Target, a MobA-like NTP transferase domain-containing protein from Coprothermobacter: MASSTAVVILCGGVSRRLGVSKALLQVKGKPLFKVVEENLSPLGLPVYLVSKVPFESGEIPLILDIFEADTPLAGVLTALSTLQYQNYLFTAVDMPVLPKEAVVPLLEYHCEHESSVFYSINGFLQPFPSLVQSSVVNHILTCYQHRFYKLTEVFSSIPHVLLPFMGDPNVFLNVNTWKDWEGFNSSAPNYCPMHEHFA

Starting antibody Fv, with heavy chain (HC) and light chain (LC) each numbered sequentially: VH: QVQLVQSGAEVKKPGSSVKVSCKSSGGTITGGRVSWVRQAPGQGLDWMGGINPVKQTPAYAQKFQGRVTISADIFSNTAYMELNSLTSEDTAVYFCARRLDDPTYPGMGVWGQGTTVTVSS VL: QSALTQPPAVSGTPGQRVTISCSGSDSIIEALYINWYQQFPGTAPKLLIYSDNQRPSVVPDRFSGSKSGTSASLAISGLQSEDEAEYYCAAFDYRLRANVFGGGTQLTVL

Predicted starting complex, target first:
């Protein structure tokens, strides 16, 4: 019997640098959220957006973040609190080059160990992409209520297994600035500049 | 290095059951999911199911659902596969397999030697 | 029916390069990693290639794997007589929590 899993793309709120949600940045004529959704939709899992602000998301369900703090942990907790899946594959909207192949090992390793799964790179836990079991929601809520927001520390404190990432860490690159985003949009397909090749 | 050692060959009559054991040596059975794969004479590999020995959660291939029971005993370091209502079509070599302990190596890197089950009247 | 299709047989001569194909019928195969197993008569399978194109250190570098879309390939360069075996592609389908094997390909070295 297969367990239920949903993909959750964390969109955050309005970017101070950009004045709009990062999810709406144009990458090759598409909003960033659509680029990320299209990379992962071939997984055949339900896909949700979690955002602090509303925006037009077409047919992709958008869940408004119900927790006030400006932290990705709020978006994680919103998904865990409002959706009815056993497991959640979390990613950030600002990973436009994350391919489906980079997340399949999390799903496989979860099936092996029936646990939350995080990649490690050079011994460091990567908060995204990640697979998080719904069973940890009360622990995450407690961390949030005590203002303990650092994802690497929160995720390290729940039951989990680490999976060393053996692929090209450049698949985790973020779009970091308006200038880099414009260079990316005009010259390279879904490739982000090489500002951070590990999380 | 972990090894999987299976029980010996069996000859069974149609309608009976067989239970094959798979004992881990050189390491614990708890390092990952234990799978069962069968191979009829001259045929390919056919995944039957598997179990997480720690969580005791089996999964079964659809064609075997209802006829196969897969179990594991972590104290004896042994997994089991029981197949019921045998027919001559169940004559095959039955393998247990699992991943290597190193998490960077997916796939079934460790295999038992196989157990021949012959079903004849 | 297997979601992974292999030719039933392939042949080559020593020193030749041969390939064995593995085609997925379900679009999910594009997302999944393909593993390859080598099996000699009367023995258990051996993991030859994992994650499409990764080779365990004990496997000679003349074995290589690749994947594009739902199609995967095992290549053997510098073919040797001891390479005569059956070869299986496989994937783990996380939706079903199940392993899927291809039908197998018998390699004959002439």
């Amino acid at each position: 019997m297969a367990s239920s899993t949903a993909v959750v793309i964390l969109c955050g709120g309005v970017s101070r640098r950009l004045g709009v949600s990062k999810a709406l940045l144009q990458v090759k004529g598409k909003p960033l959220f659509k680029v990320v959704e299209e990379n992962l939709s071939p997984l055949g899992l339900p896909v949700y957006l979690v955002s602090k602000v509303p925006f037009e998301s077409g047919e992709i369900p958008l869940i408004l973040d119900i927790f006030e703090a400006d932290t990705p942990l709020a978006g994680v907790l919103t998904a865990l609190s409002t959706l009815q899946y056993q497991n959640y594959l979390f990613t950030a909207v600002d990973m436009p080059v994350l391919p489906k192949e980079a997340v399949v090992p999390l799903l496989e390793y979860h099936c092996e160990h029936e646990s939350s799964v995080f990649y490690s790179i050079n011994g460091f836990l990567q908060p995204f992409p990640s697979l998080v079991q719904s069973s940890v929601v009360n622990h995450i809520l407690t961390c949030y209520q005590h203002r303990f927001y650092k994802l690497t520390e929160v995720f390290s404190s729940i039951p989990h297994v680490l999976l060393p990432f053996m692929g090209d860490p450049n698949v985790f690159l973020n779009v970091n600035t308006w200038k880099d985003w414009e260079g990316f949009n005009s010259s390279a397909p879904n490739y982000c500049p090489m500002h951070e090749h590990f999380a | 290095q972990v090894q999987l050692v299976q029980s010996g060959a069996e000859v069974k009559k149609p309608g009976s059951s067989v239970k094959v054991s798979c004992k881990s040596s050189g390491g614990t059975i708890t390092g990952g999911r234990v799978s069962w794969v069968r191979q009829a004479p001259g045929q390919g590999l056919d995944w039957m199911g598997g179990i997480n020995p720690v969580k005791q959660t089996p999964a079964y291939a659809q064609k075997f659902q209802g006829r196969v029971t897969i179990s594991a005993d972590i104290f004896s370091n042994t997994a089991y596969m029981e197949l019921n209502s045998l027919t001559s079509e169940d004559t095959a070599v039955y393998f247990c397999a699992r991943r290597l302990d190193d998490p960077t190596y997916p796939g079934m890197g460790v295999w038992g030697q196989g157990t021949t089950v012959t079903v004849s009247s | 029916q297997s979601a992974l299709t292999q030719p039933p047989a392939v042949s080559g001569t020593p020193g030749q390069r041969v390939t064995i194909s593995c085609s997925g019928s379900d679009s999910i195969i594009e997302a999944l990693y393909i593993n390859w197993y080598q099996q000699f008569p009367g023995t258990a399978p051996k993991l030859l290639i994992y994650s499409d194109n990764q080779r365990p250190s004990v496997v000679p570098d003349r074995f290589s794997g690749s994947k594009s879309g739902t199609s995967a390939s095992l290549a053997i360069s510098g073919l040797q007589s001891e390479d005569e075996a059956e070869y299986y592609c496989a994937a783990f389908d996380y939706r079903l929590r199940a392993n899927v094997f291809g039908g197998g390909t018998q390699l004959t070295v002439l």

All structures and effects on binding described here were computed, and none has been tested by experiment.

## Step 1: CDR-H1 and CDR-L3

With the mutations HC G32L and LC Y94N, predicted affinity fell sharply. In the parent sequence, HC G32 only grazed target E112, while LC Y94 hydrogen-bonded to the backbone of target L43 and lay against L45 and L107. The variant could not be placed reliably on the target. Asparagine probably lacked the reach and surface to cover those leucines, although the added bulk at HC 32 may also have interfered. The starting design remained the parent sequence.

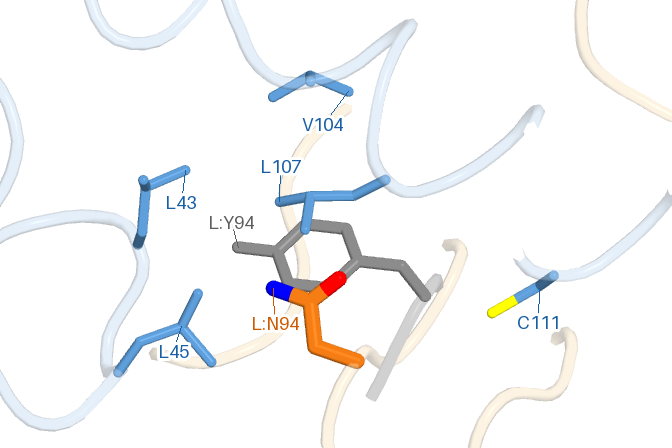
LC Y94N near target L43, L45, V104, L107 and C111, with the old side chain gray, the new one orange and the target residues blue. The close-ups each come from a single predicted structure, whose polar contacts are dashed; the text follows the consensus of the predictions, so the two can differ.

## Step 2: CDR-H3 and CDR-L1

Under HC R99Y and LC E30L, the interface was predicted to become much weaker. HC R99 had formed a salt bridge with target E112 and rested against both it and Y109, and LC E30 had lain against target K100. Each mutation removed a charge that faced an opposite one, a plausible reason why no convincing complex emerged. Neither was kept.

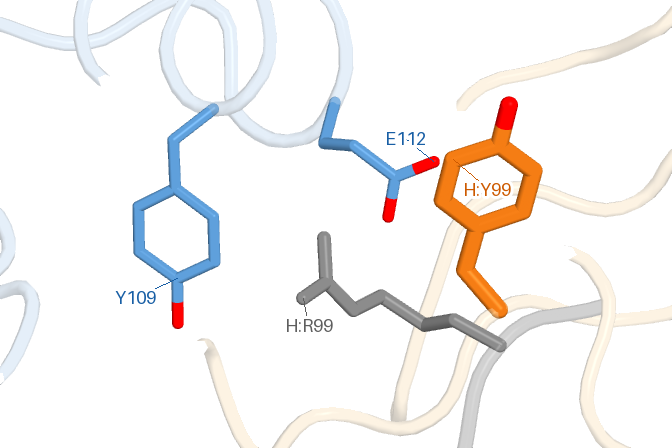
HC R99Y beside target Y109 and E112, with the variant superimposed on the earlier pose.

## Step 3: CDR-H2 and CDR-H3

The binder was changed by HC T57R and HC P103I, and the modeled consequence was a severe impairment of binding. HC T57 had hydrogen-bonded to target E114, and HC P103 had touched target Y109 and P164. Arginine complements glutamate in charge, but may have been too long to replace a close threonine contact. With the new binding mode uncertain, the isoleucine's share could not be judged, and both mutations were discarded.

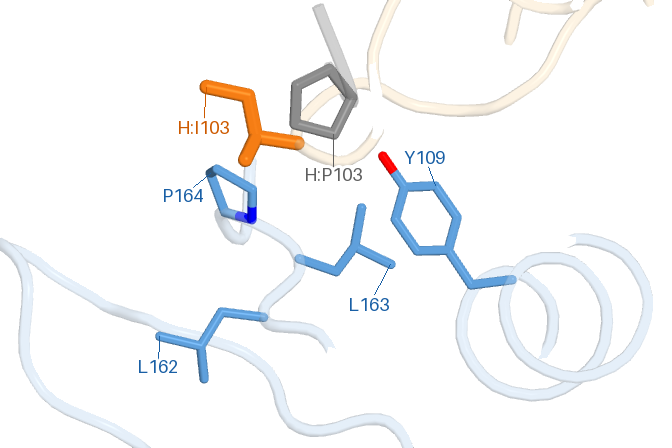
HC P103I with target Y109, L162, L163 and P164.

## Step 4: CDR-H1 and CDR-H3

Following HC G32A and HC L100R, the binder was predicted to bind more strongly. Alanine at HC 32 brushed target E112 just as glycine had, and neither residue at HC 100 made a lasting contact. Elsewhere, LC R97 gained a hydrogen bond to target H110 but lost its salt bridge with E114, and HC R99 stopped packing against target E112 while still pairing with its charge.

These exchanges did not clearly explain the gain. Alanine restricts a backbone more than glycine does, so a steadier loop was one possibility, but neither mutation was tested alone. Both entered the parent sequence.

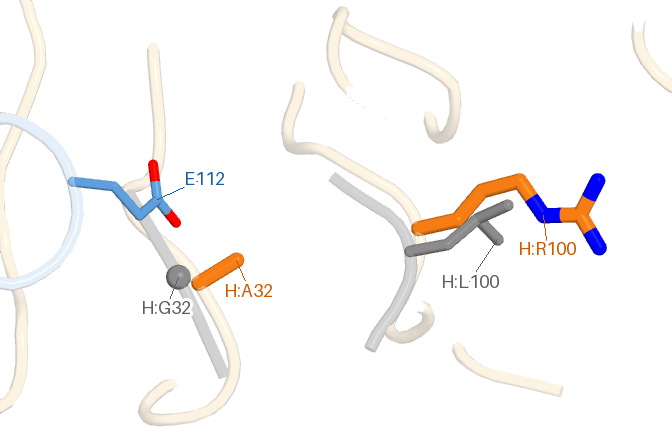
HC G32A and HC L100R, shown with target E112.

## Step 5: CDR-L1 and CDR-L3

With LC Y33W and LC Y94W, the computed affinity dropped steeply. LC Y33 had hydrogen-bonded to the backbone of target E101 and covered the helical residues E101, V104 and P105. LC Y94 had similarly combined its bond to the target L43 backbone with packing against L45, V104 and L107. Tryptophan is also aromatic, but its larger ring and differently placed donor may have suited one or both sites poorly. No dependable pose was found, and the parent sequence stood.

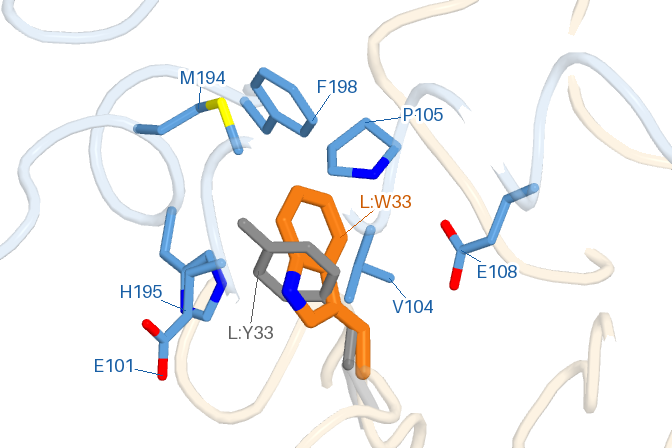
LC Y33W among target E101, V104, P105, E108, M194, H195 and F198.

## Step 6: CDR-H3

Under HC R99L and HC T104S, a far weaker interface was expected. Leucine could not continue the salt bridge from HC R99 to target E112, and serine lacked the methyl group of HC T104, which had rested on target P164 and M166. The variant had no well-defined placement and was set aside. As in step 2, the loss accompanied removal of this arginine, suggesting that its charge mattered.

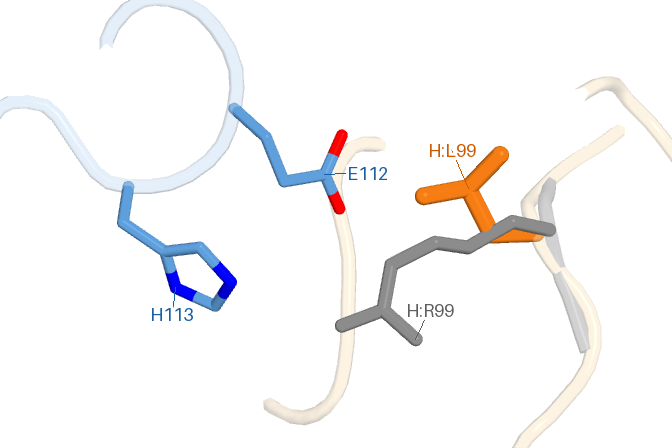
HC R99L near target E112 and H113, with the variant overlaid on the earlier pose.

## Step 7: CDR-H3 and CDR-L3

The mutations HC P103R and LC Y94F were introduced, and binding was predicted to suffer greatly. Phenylalanine retained the ring that had met target L45, V104 and L107, but lacked the hydroxyl that presumably bonded to the L43 backbone. Arginine, meanwhile, put a long, charged side chain where HC P103 had touched target Y109 and P164. Either could have accounted for the unresolved binding mode, and neither was retained.

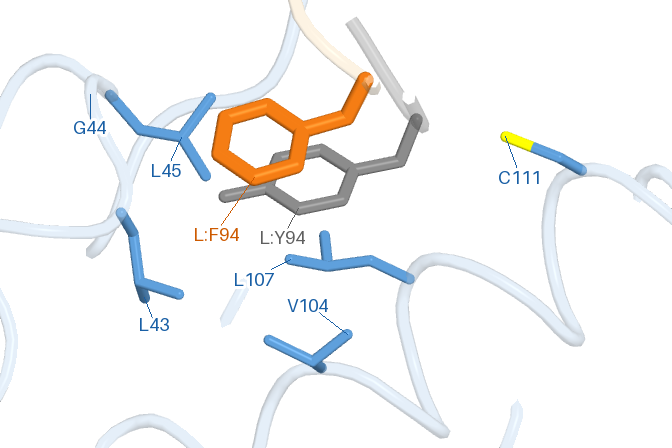
LC Y94F, superimposed on the earlier pose, with target L43, G44, L45, V104, L107 and C111.

## Step 8: CDR-H2 and CDR-L3

Following HC N52L and LC R97L, the binder was modeled as binding much more weakly. HC N52 had lightly touched target E112, H113 and E114. LC R97 had been more deeply engaged, hydrogen-bonding to target S3, H110 and the backbone of C111. Leucine side chains cannot form hydrogen bonds, which probably made them poor partners for this polar patch. The model settled on no trustworthy arrangement, and the pair was dropped.

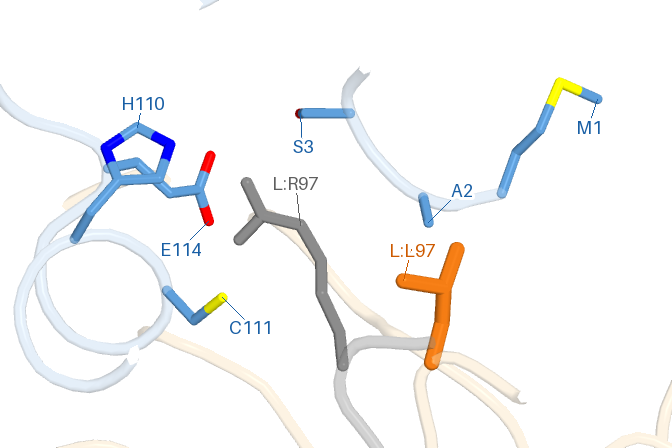
LC R97L near target S3, H110, C111 and E114, with the variant placed on the earlier pose.

## Step 9: CDR-L1 and CDR-L3

With LC I28V and LC Y94K, estimated affinity went down by a wide margin. Valine shortened a side chain that had leaned on target L43, and lysine replaced the tyrosine ring with a flexible, charged chain beside target L45, V104 and L107. Burying a charge among such nonpolar residues is costly, and may explain why the variant could not be positioned with confidence. The parent sequence was unchanged.

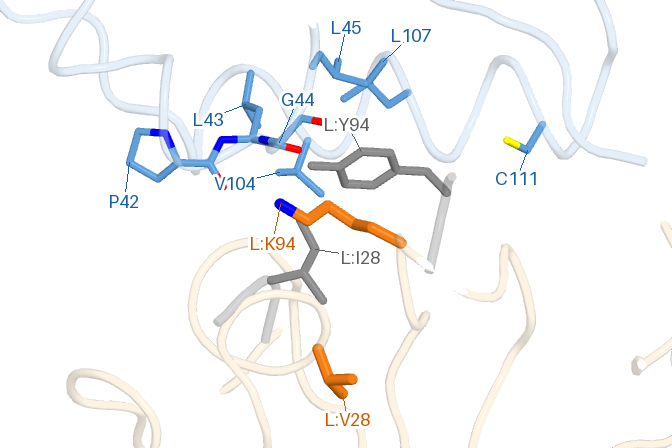
LC Y94K and LC I28V, overlaid on the earlier pose, with target P42, L43, L45, V104 and L107.

## Step 10: CDR-H1 and CDR-L1

Under HC R33W and LC E30Q, the predicted interface weakened greatly. HC R33 had bonded to target E112 through its own backbone, which tryptophan could in principle also do, though with a bulky, neutral ring near the acid. Glutamine kept the shape of LC E30 but gave up the charge facing target K100. Poorer charge complementarity was thus a possible cause, but there was no reliable complex to inspect. Both mutations were left behind.

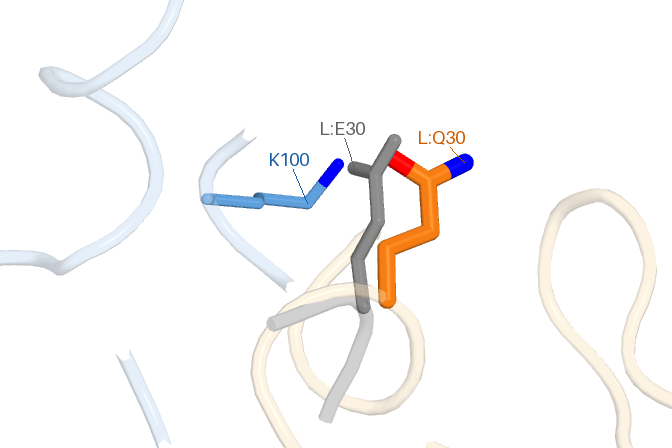
LC E30Q beside target K100, with the variant set onto the earlier pose.

## Step 11: CDR-H1 and CDR-H2

The binder received HC A32V and HC N52I, and the computed result was a large impairment of binding. HC A32 had just reached target E112, and HC N52 had skimmed target E112 through E114. Such light contacts hardly explained why the pose became uncertain. Together with steps 1 and 8, the result hinted that branched hydrophobic residues fitted poorly beside this acidic stretch. Neither mutation was adopted.

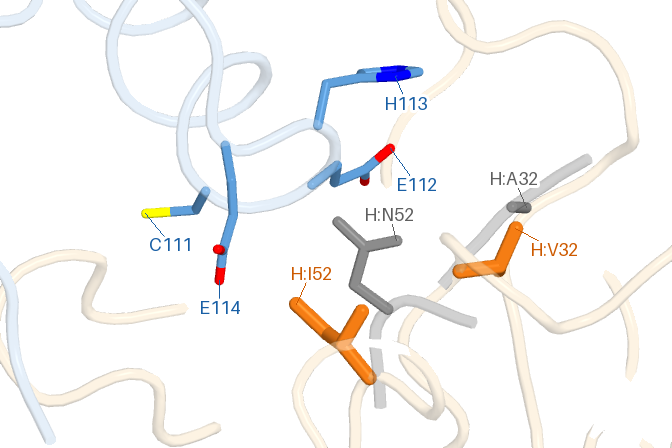
HC N52I and HC A32V with target C111, E112, H113 and E114.

## Step 12: CDR-L1 and CDR-L3

Following LC Y33V and LC F92Y, the binder was expected to hold the target far more weakly. Valine was probably too short to reproduce the bond from LC Y33 to the target E101 backbone or its coverage of V104 and P105. Tyrosine at LC 92 added a hydroxyl to a ring that had fitted against target E108 and C111, possibly crowding it. No credible pose resulted, and the parent sequence was retained.

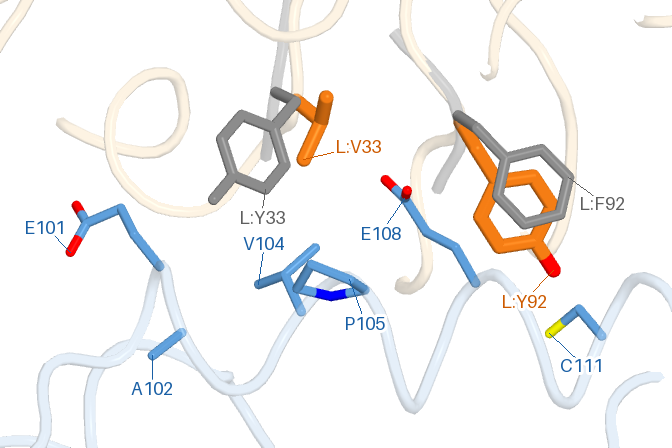
LC Y33V and LC F92Y, superimposed on the earlier pose, with target E101, V104, P105, E108 and C111.

## Step 13: CDR-L1 and CDR-L3

With LC A31G and LC R97S, modeled affinity declined sharply. Glycine removed the methyl group that had nestled against target L43 and K100. Serine, although polar, was probably too short to span target S3, H110 and C111 as LC R97 had. The variant's placement was unreliable, and it was not carried forward. Taken with step 8, this suggested that LC 97 needed length as well as hydrogen-bond donors.

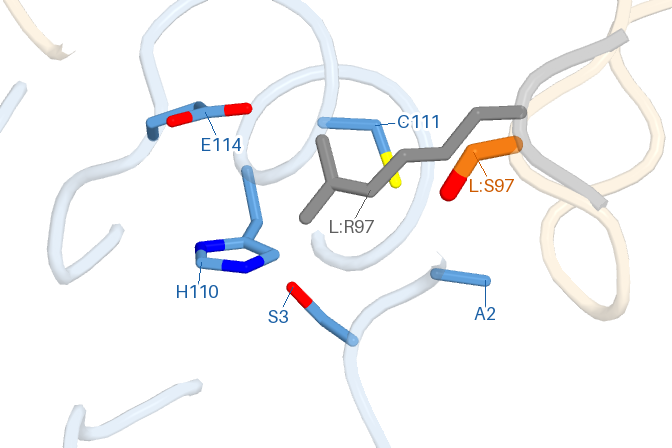
LC R97S with target A2, S3, H110, C111 and E114.

## Step 14: CDR-H2 and CDR-H3

Under HC P58T and HC Y105S, the interface was predicted to become stronger. Neither position contacted the target consistently, before or after. Instead, HC R33 came to rest against target E112, and HC R99 packed against target Y109 and E112 while losing its salt bridge. The effect appeared indirect, perhaps a resettling of the loops, and could not be assigned to either mutation. The arginine at HC 99 evidently offered useful packing surface as well as charge. This variant became the parent sequence.

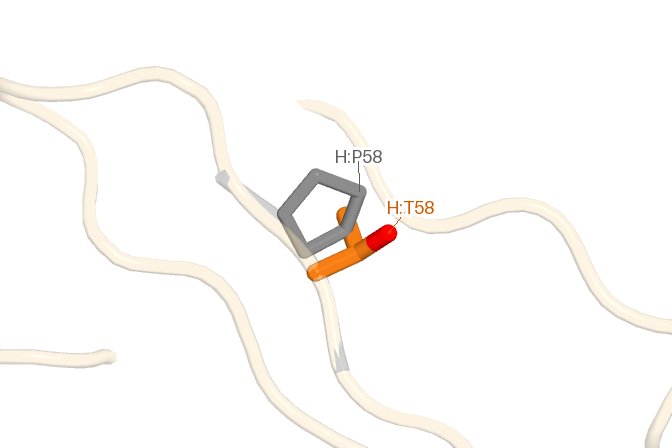
HC P58T, with no target residue near enough to be shown.

## Step 15: CDR-L3

The binder was altered by LC Y94N and LC R95K, and a major loss of binding was predicted. LC Y94 had been bonded to the target L43 backbone and surrounded by L43, L45, V104 and L107, whereas LC R95 had only brushed target A2, L43 and G44. Since lysine preserved the charge at that marginal position, the missing tyrosine was the likelier reason that no secure pose was obtained, echoing step 1. Both mutations were rejected.

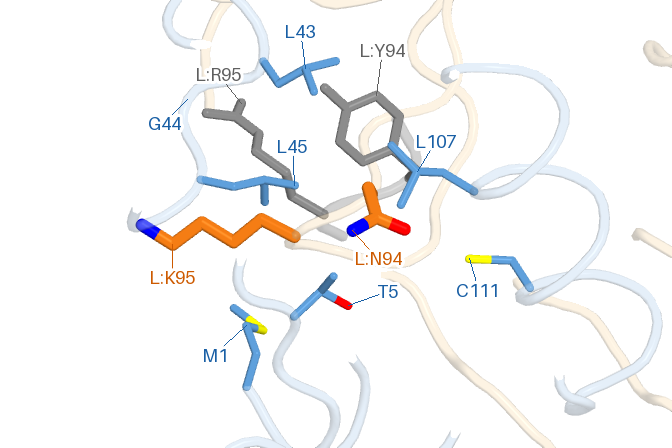
LC Y94N and LC R95K near target L43, G44, L45, L107 and C111.

## Step 16: CDR-H3

Following HC P103S and HC G107A, the binder was computed to bind more strongly. Serine gave up the proline's contacts with target Y109 and P164, and HC 107 still had no persistent partner. HC T104 shifted from target P164 and M166 to Y109 and L163, while HC R99 left target Y109 and regained its salt bridge with E112.

Removing a proline and a glycine changes which conformations a loop prefers, and may have allowed this rearrangement, although their separate effects were unknown. The proline had therefore been dispensable in this setting, despite the losses in steps 3 and 7. Both mutations were kept.

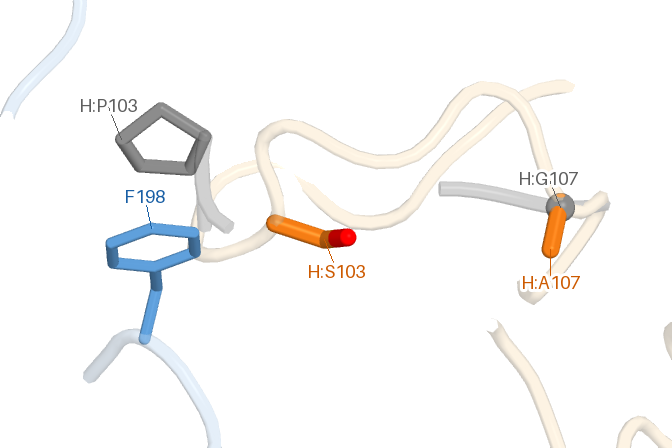
HC P103S and HC G107A with target F198, the previous binder being superimposed on the new pose.

## The resulting design

The best design overall carried HC G32A, P58T, L100R, P103S, Y105S and G107A, with the LC unchanged. It was predicted to bind far better than the starting design, through a confidently modeled interface.

Final sequence: VH: QVQLVQSGAEVKKPGSSVKVSCKSSGGTITGARVSWVRQAPGQGLDWMGGINPVKQTTAYAQKFQGRVTISADIFSNTAYMELNSLTSEDTAVYFCARRRDDSTSPAMGVWGQGTTVTVSS VL: QSALTQPPAVSGTPGQRVTISCSGSDSIIEALYINWYQQFPGTAPKLLIYSDNQRPSVVPDRFSGSKSGTSASLAISGLQSEDEAEYYCAAFDYRLRANVFGGGTQLTVL

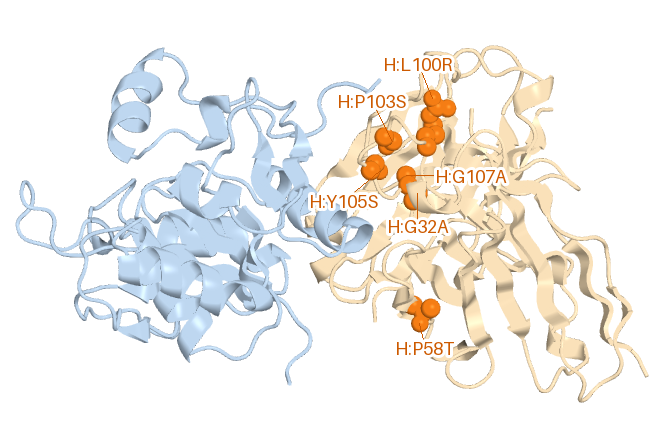
The whole final complex, with the target pale blue, the binder pale orange and the side chains that differ from the start as orange spheres.

## What the predictions favor

On the target's nonpolar surface, the predictions favored tyrosines that both packed and hydrogen-bonded to the backbone: LC Y94 at target L43, L45, V104 and L107, and LC Y33 at target E101, V104 and P105. LC F92 against target C111 and the small LC A31 against target L43 completed this packing.

The charged surface called for complementary partners. In the final model, HC R99 paired with target E112, supported by HC R33, and LC E30 paired with target K100. LC R97 reached target H110, C111 and E114, while the short polar side chains of HC N52 and HC T57 hydrogen-bonded to E114.

Because mutations always came in pairs, preferences at single positions remained inferences. The models argued against replacing either tyrosine, even with another aromatic residue, against neutralizing the paired charges, and against branched hydrophobic residues at HC 32 or HC 52. They favored preserving these anchors and varying HC loop positions with little or dispensable contact, as in the CDR-H3 that left HC T104 against target Y109 and L163.